# Antibody Fv mutations against Sphingomonas inositol monophosphatase

The target was inositol monophosphatase from Sphingomonas.

Target sequence: MSQLLHLVFGGRVKDPMGLDFVDPSNLDVVGIFPDYASAEKAWRGAAQRTVDDAEMKYVVVHLHRLMEPTL

Starting Fv, with its heavy and light chains each numbered sequentially: VH: DVKLVESGGGLVKPGGSLKLSCAASGFTFSKYYMSWVRQTPEKRLEWVAIIRRDGSEKYYSDSVKGRFTISRDNAKNTLYLQMSSLKSEDTAMYYCTRVALKFGNELITLYWGQGTSVTVSS VL: DIQMTQSPASLSASVGETVTITCRASGNIDYLLAWYQQKQGKSPQLLVYNADLLRDGVPSRFSGSGSGTQYSLKINSLQPEDFGSYYCQHSDIYSSTFGGGTKLEIK

Here is the predicted structure of the unmutated complex.
Amino acid sequence: MSQLLHLVFGGRVKDPMGLDFVDPSNLDVVGIFPDYASAEKAWRGAAQRTVDDAEMKYVVVHLHRLMEPTL
Amino acid sequence: DVKLVESGGGLVKPGGSLKLSCAASGFTFSKYYMSWVRQTPEKRLEWVAIIRRDGSEKYYSDSVKGRFTISRDNAKNTLYLQMSSLKSEDTAMYYCTRVALKFGNELITLYWGQGTSVTVSS
Amino acid sequence: DIQMTQSPASLSASVGETVTITCRASGNIDYLLAWYQQKQGKSPQLLVYNADLLRDGVPSRFSGSGSGTQYSLKINSLQPEDFGSYYCQHSDIYSSTFGGGTKLEIK
């Protein structure tokens, strides 16, 4: 089985129906997790901590491919 | 402190019209999606409509689509519901609500007003 | 369209008892479910969202659970202030459906 790492991050979005971040250079990185279960727990915790802030959104992203840069 | 105060309810005949207002305070109104939910005399809760924070997009339940219009005035911190072609089944307590969208598109309804009563009767 | 079937419609219980209210969805709703409490003469108030997350200020004797099409609200050790009506809700931006409600009364 290949390793599948999960990244959880969030930030202010332009609209909560979308995922266009207001400042993509200043995001809240929650962490990287070894499986979906641990990532989901972190994601739900971050979303719950910010539930009253309309503009804060968090996501889970699969890290499909680990690469060493060339050059 | 978040505060939502509805007004404009009353008694109206079938086929009539009524406009509800909701005065919002204690938060930056223009940052939030807003919604109307109604409660029938049988105590059933029914979602009515939701409006995007800038007013550009609106979604309605099938039961009111084409008859009701949700709108907002962000300069006045006010949400509206224009009701037309009223039917007896529109009789309900109408609640103004502030919603959040945190888990995909789930509507998390954190704040409810006290409601304004609408009675549609001959 | 998702339909929500809430049971029981009414329930009598004594202070100190534990009760469970159930909602069944007509299709998989993937944790997109909330629970509300409504006391006599008041508007509904959010208790639980995303199936099992308690709103700040809600006592820990309340708990939500479930997955897929079956969801439950459990109230441990009932208190006098817990009597009233309870509603589940499935929602997304395009549609929302409430359960029919459960009236919880003092036995």

All structures and effects on binding below were computed predictions, plausible estimates rather than measurements.

## Round 1: light N50D + light L53Y

Bearing light N50D + light L53Y, the Fv was predicted to bind far less strongly than its parent, the starting design. In the parent, light N50 hydrogen-bonded to target R44, and light L53 lay against target R44 and Q48. An aspartate near an arginine might have seemed attractive, but the variant could not be placed reliably, leaving the cause unclear. Both mutations were dropped.

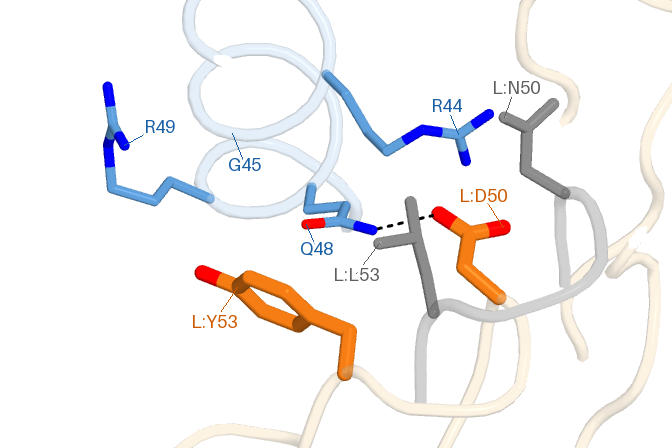
Light N50D + light L53Y near target R44 and Q48, with old side chains in gray, new ones in orange and target residues in blue. These views use one predicted model apiece and draw its polar contacts as dashes; the discussion ignores those that don't recur across predictions.

## Round 2: heavy Y33W + light Y49Q + light L54F

The predicted grip of the heavy Y33W + light Y49Q + light L54F variant loosened sharply, and the parent stayed. Heavy Y33 had covered target D15, P16 and M17, light Y49 had rested on target Q48 and V51, and light L54 had made a backbone hydrogen bond to that glutamine. No dependable complex emerged to show which change mattered.

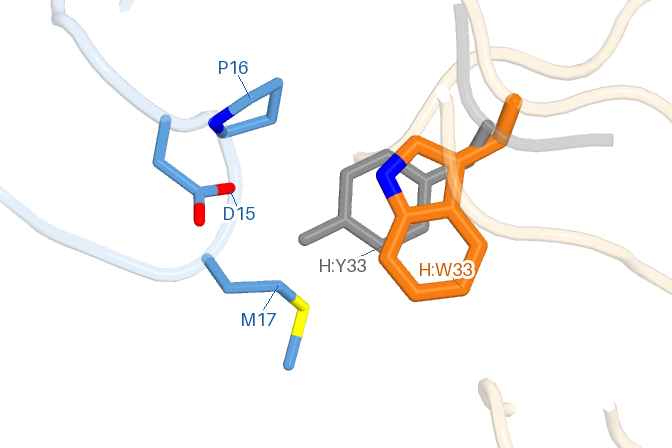
Heavy Y33W beside target D15, P16 and M17.

## Round 3: heavy F103V

What heavy F103V did was greatly reduce predicted binding, so it was discarded. The phenylalanine, in CDR-H3, had packed against W43, R44 and A47 on a target helix. The variant's position was uncertain, but a short, branched valine probably could not cover the surface that the ring had reached.

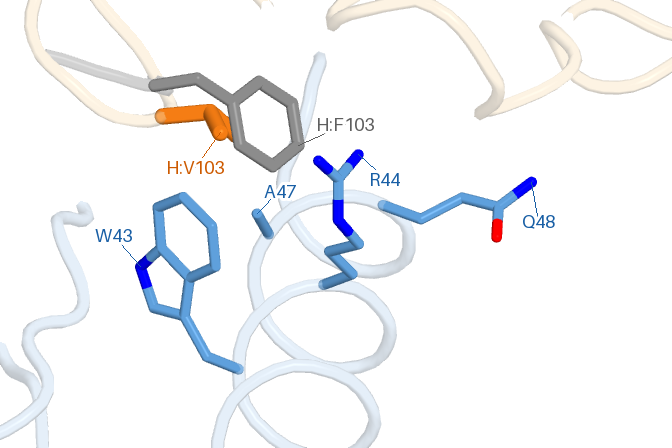
Heavy F103V beside target W43, R44, A47 and Q48.

## Round 4: light Y31R

Variant light Y31R had higher predicted affinity than the parent and replaced it. The CDR-L1 tyrosine had made no steady contact, whereas the arginine formed a salt bridge with target E40. That attraction may have outweighed the cost of sitting near the positively charged target R44, although the bridge did not persist in later models.

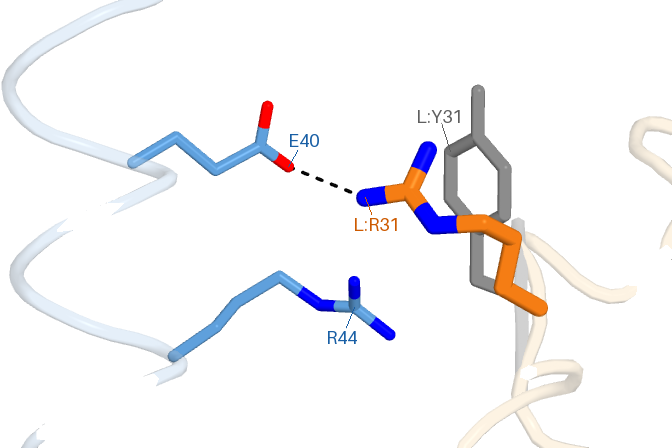
Light Y31R with target E40 and R44.

## Round 5: heavy Y33F + heavy V99S

With heavy Y33F + heavy V99S, the Fv was expected to bind more strongly, and both mutations joined light Y31R in the parent. Heavy F33, in CDR-H1, kept the tyrosine's packing against target M17 but gave up its contact with P16 and its hydrogen bond to D15. Heavy position 99 made no steady contact as either valine or serine.

Nearby, heavy R52 settled against target M17 and heavy R53 against target P16. This added packing perhaps paid for a lost backbone hydrogen bond between heavy G104 and target K57, and for heavy K31 approaching the like-charged target R12. Neither mutation could be credited alone.

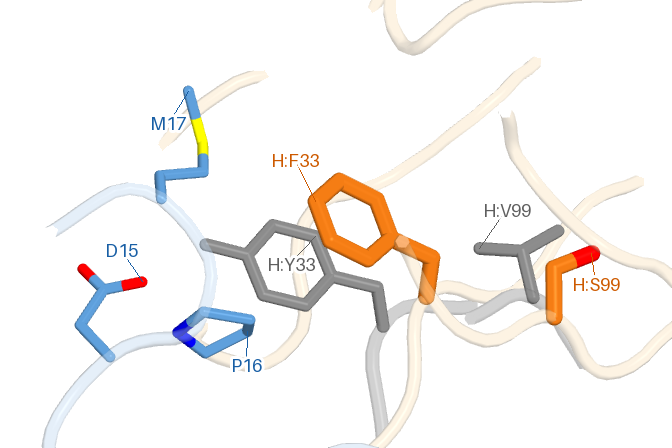
Heavy Y33F + heavy V99S with target D15, P16 and M17.

## Round 6: heavy K102D

The modelled grip of the heavy K102D variant weakened greatly, and the lysine was kept. From CDR-H3, it had hydrogen-bonded to the backbone of target T50, D53 and M56 while leaning on V51. Lysine's ammonium group suits backbone carbonyl oxygens, and a shorter, negative aspartate presumably could not serve them. The variant gave no trustworthy pose to confirm this.

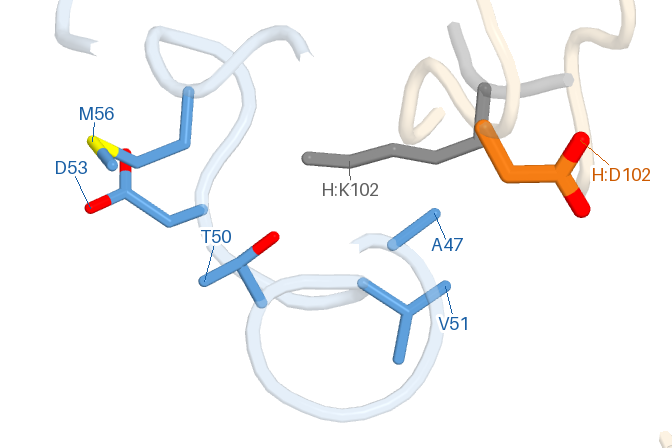
Heavy K102D with target T50, V51, D53 and M56.

## Round 7: light L54N

Light L54N basically left predicted binding as it was, and it was not adopted. Both leucine and asparagine at this CDR-L2 position made a backbone hydrogen bond to target Q48. Because that bond used the main chain, the side chain apparently mattered little in this exchange.

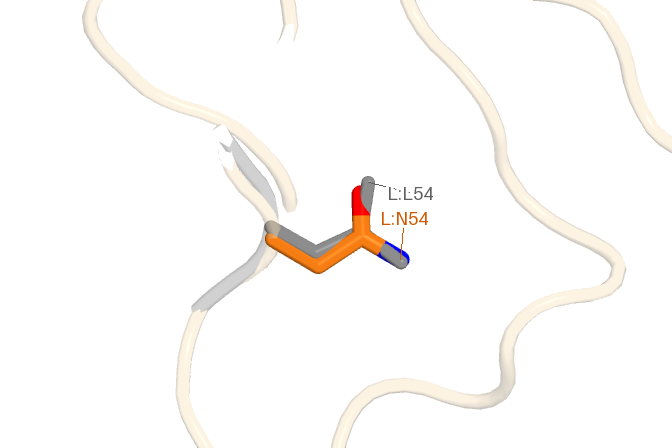
Light L54N, with no target residue near enough to be drawn.

## Round 8: heavy L101F + light N50I

For heavy L101F + light N50I, computed affinity was far below that of the parent, which was retained. Heavy L101 had nestled against target P16 and M17, and light N50 had hydrogen-bonded to target R44. The ring may have crowded the target loop, or isoleucine's lack of a polar side chain may have hurt. Without a reliable complex, both remained guesses.

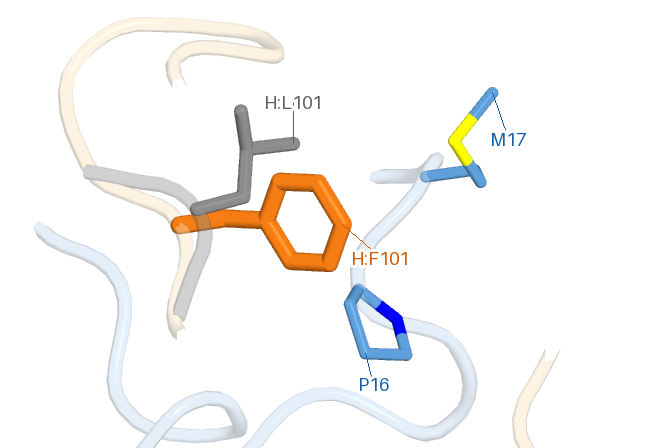
Heavy L101F beside target P16 and M17.

## Round 9: heavy Y111R + light Y49S

Carrying heavy Y111R + light Y49S, the Fv was predicted to bind less strongly, and the pair was dropped. Heavy R111 replaced the tyrosine's hydrogen bond to target D52 with a salt bridge, and light R55 also paired with that aspartate. However, the small serine at light framework position 49 only grazed target Q48, where tyrosine had covered Q48 and V51.

Heavy I108 also lost its packing against target V51, as did heavy L110 against target D52, while heavy F103 traded target W43 for Q48. The new charge pairs seemingly could not repay the lost packing.

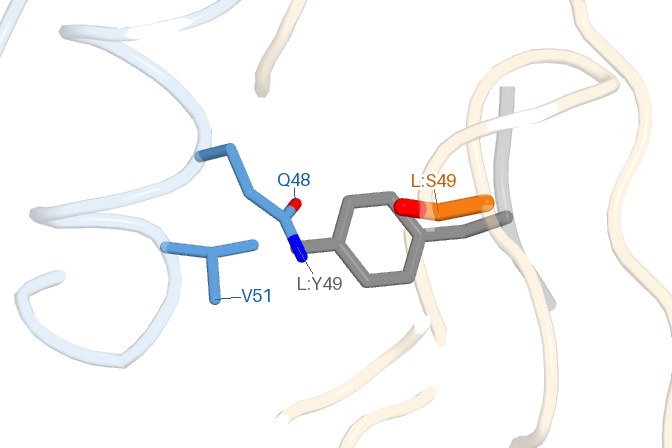
Light Y49S with target Q48 and V51.

## Round 10: heavy F103M + light D52E

The predicted hold of the heavy F103M + light D52E variant loosened severely, so the parent stood. Light E52 preserved the salt bridge with target R44. Heavy M103 still touched target W43 and A47 but met Q48 in place of R44. Elsewhere, heavy Y111 lost its hydrogen bond to target D52, and light Y49 its packing against target Q48. Together with round 3, this suggested a need for the aromatic ring, though the longer glutamate may also have contributed.

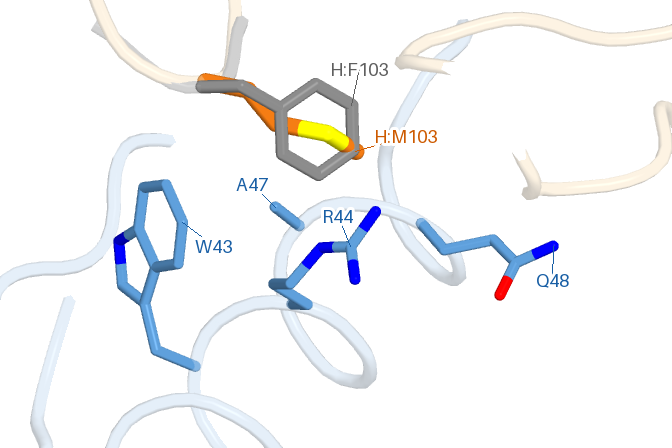
Heavy F103M beside target W43, R44, A47 and Q48.

## Round 11: heavy Y32D + light N50R

What heavy Y32D + light N50R did was cut predicted binding steeply, and neither was kept. Heavy Y32, in CDR-H1, had hydrogen-bonded to the backbone of target D52 and rested on A54. Aspartate probably lacked the reach for this, and arginine at light 50 may have repelled target R44, the asparagine's former partner. The variant's own contacts could not be established.

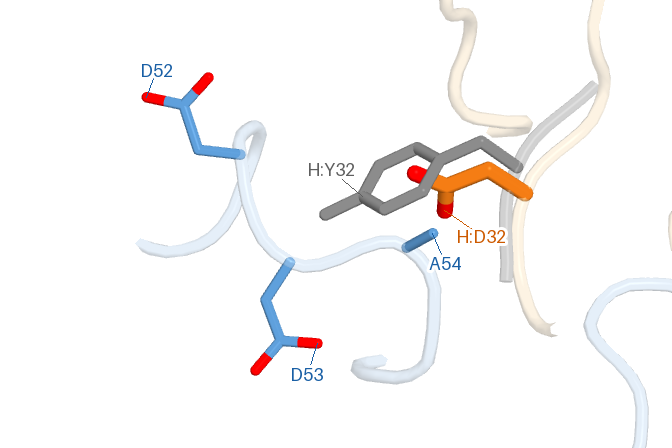
Heavy Y32D beside target D52, D53 and A54.

## Round 12: heavy Y32F + heavy I108Y + heavy L110E

Variant heavy Y32F + heavy I108Y + heavy L110E had much lower predicted affinity and was set aside. Phenylalanine lacked the hydroxyl available for bonding to the target D52 backbone. In CDR-H3, heavy I108 and L110 had both touched target V51, with L110 also against target D52. Extra bulk at 108 or an acid near that aspartate could have been costly, but no convincing pose separated these possibilities.

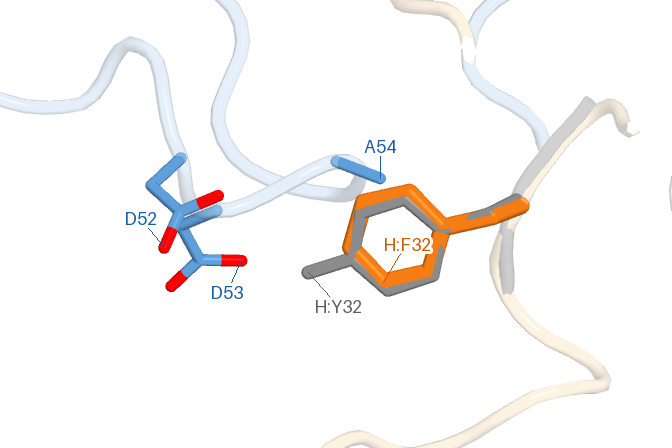
Heavy Y32F, laid onto the parent's pose, with target D52, D53 and A54.

## Round 13: heavy L101N + light L53I

Bearing heavy L101N + light L53I, the Fv was expected to bind far more weakly, and the parent remained. A polar asparagine plausibly suited the nonpolar target P16 and M17 less well than leucine had. Isoleucine also changed the shape of the side chain that had met target R44 and Q48. The modelled complex was too uncertain to show either effect.

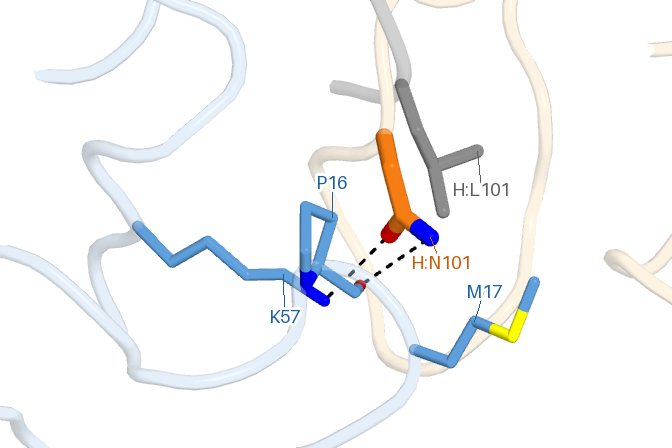
Heavy L101N with target P16, M17 and K57.

## Round 14: heavy S99V + light R31Y + light L53I

The computed grip of the heavy S99V + light R31Y + light L53I variant slackened greatly, and it was rejected. The first two mutations restored starting residues, neither of which contacted the target steadily. Light I53 still packed against target R44 and Q48.

Elsewhere, packing was lost between heavy R52 and target M17, heavy A100 and target A54, and light Y49 and target Q48. New contacts from heavy R53 to the target K14 backbone and from heavy Y111 to target D52 apparently did not compensate. The isoleucine's share could not be separated from that of the reversions.

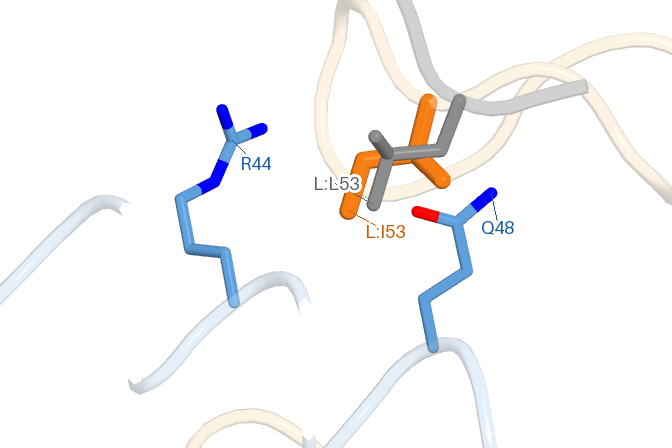
Light L53I beside target R44 and Q48.

## Round 15: heavy R52K + heavy R53H + heavy E57L

Heavy R52K + heavy R53H + heavy E57L boosted predicted binding, and all three CDR-H2 mutations were kept. Heavy K52 retained the arginine's packing against target M17 and added a salt bridge with D15. Heavy H53 stayed against target P16 but gave up a salt bridge with E55. Heavy L57 reached target M17, where glutamate had made no steady contact.

Heavy F33 also gained contact with target P16, while heavy D54 came near the like-charged target D15. Fuller coverage of this target loop probably explained the combined gain.

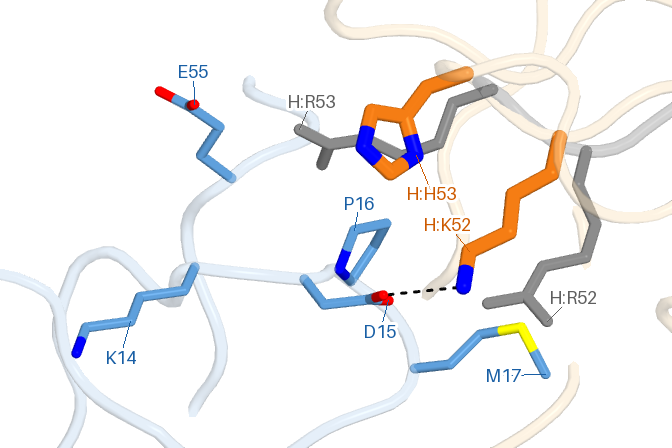
Heavy R52K + heavy R53H with target D15, P16, M17 and E55.

## The final design

The best design was the round 15 variant, carrying heavy Y33F + R52K + R53H + E57L + V99S and light Y31R. It was predicted to bind far better than the start, with moderate confidence in the modelled interface.

Final Fv: VH: DVKLVESGGGLVKPGGSLKLSCAASGFTFSKYFMSWVRQTPEKRLEWVAIIKHDGSLKYYSDSVKGRFTISRDNAKNTLYLQMSSLKSEDTAMYYCTRSALKFGNELITLYWGQGTSVTVSS VL: DIQMTQSPASLSASVGETVTITCRASGNIDRLLAWYQQKQGKSPQLLVYNADLLRDGVPSRFSGSGSGTQYSLKINSLQPEDFGSYYCQHSDIYSSTFGGGTKLEIK

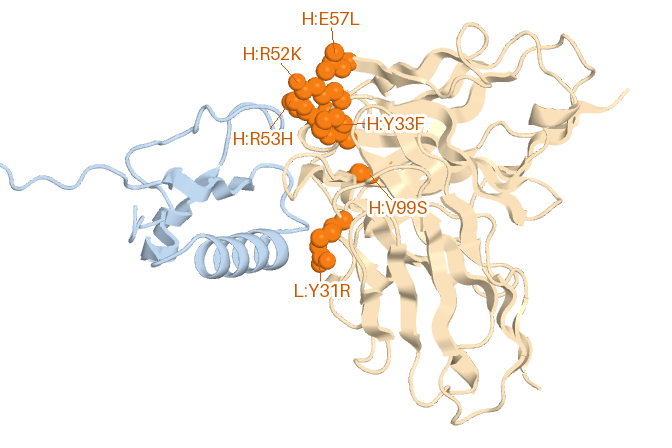
The whole final complex, with the target in pale blue, the Fv in pale orange and side chains that differed from the start as orange spheres.

## What the predictions favored

The clearest preferences lay in CDR-H3: an aromatic ring at heavy 103 against target W43, R44 and A47, and a lysine at heavy 102 to bond with the target backbone. Target P16 and M17 appeared to favor largely nonpolar cover from heavy F33, H53, L57 and L101, with heavy K52 pairing with target D15. Arginine was preferred to tyrosine at light 31.

On the weaker evidence of combined mutations, the predictions favored keeping polar light N50 and D52 at target R44, light L53 and Y49 against target Q48, aliphatic heavy I108 and L110 on target V51, and heavy Y32 beside target D52 and A54. They argued against shrinking well-packed aromatic residues, putting an acid at heavy 102, making nonpolar contacts polar, and giving up packing for extra salt bridges.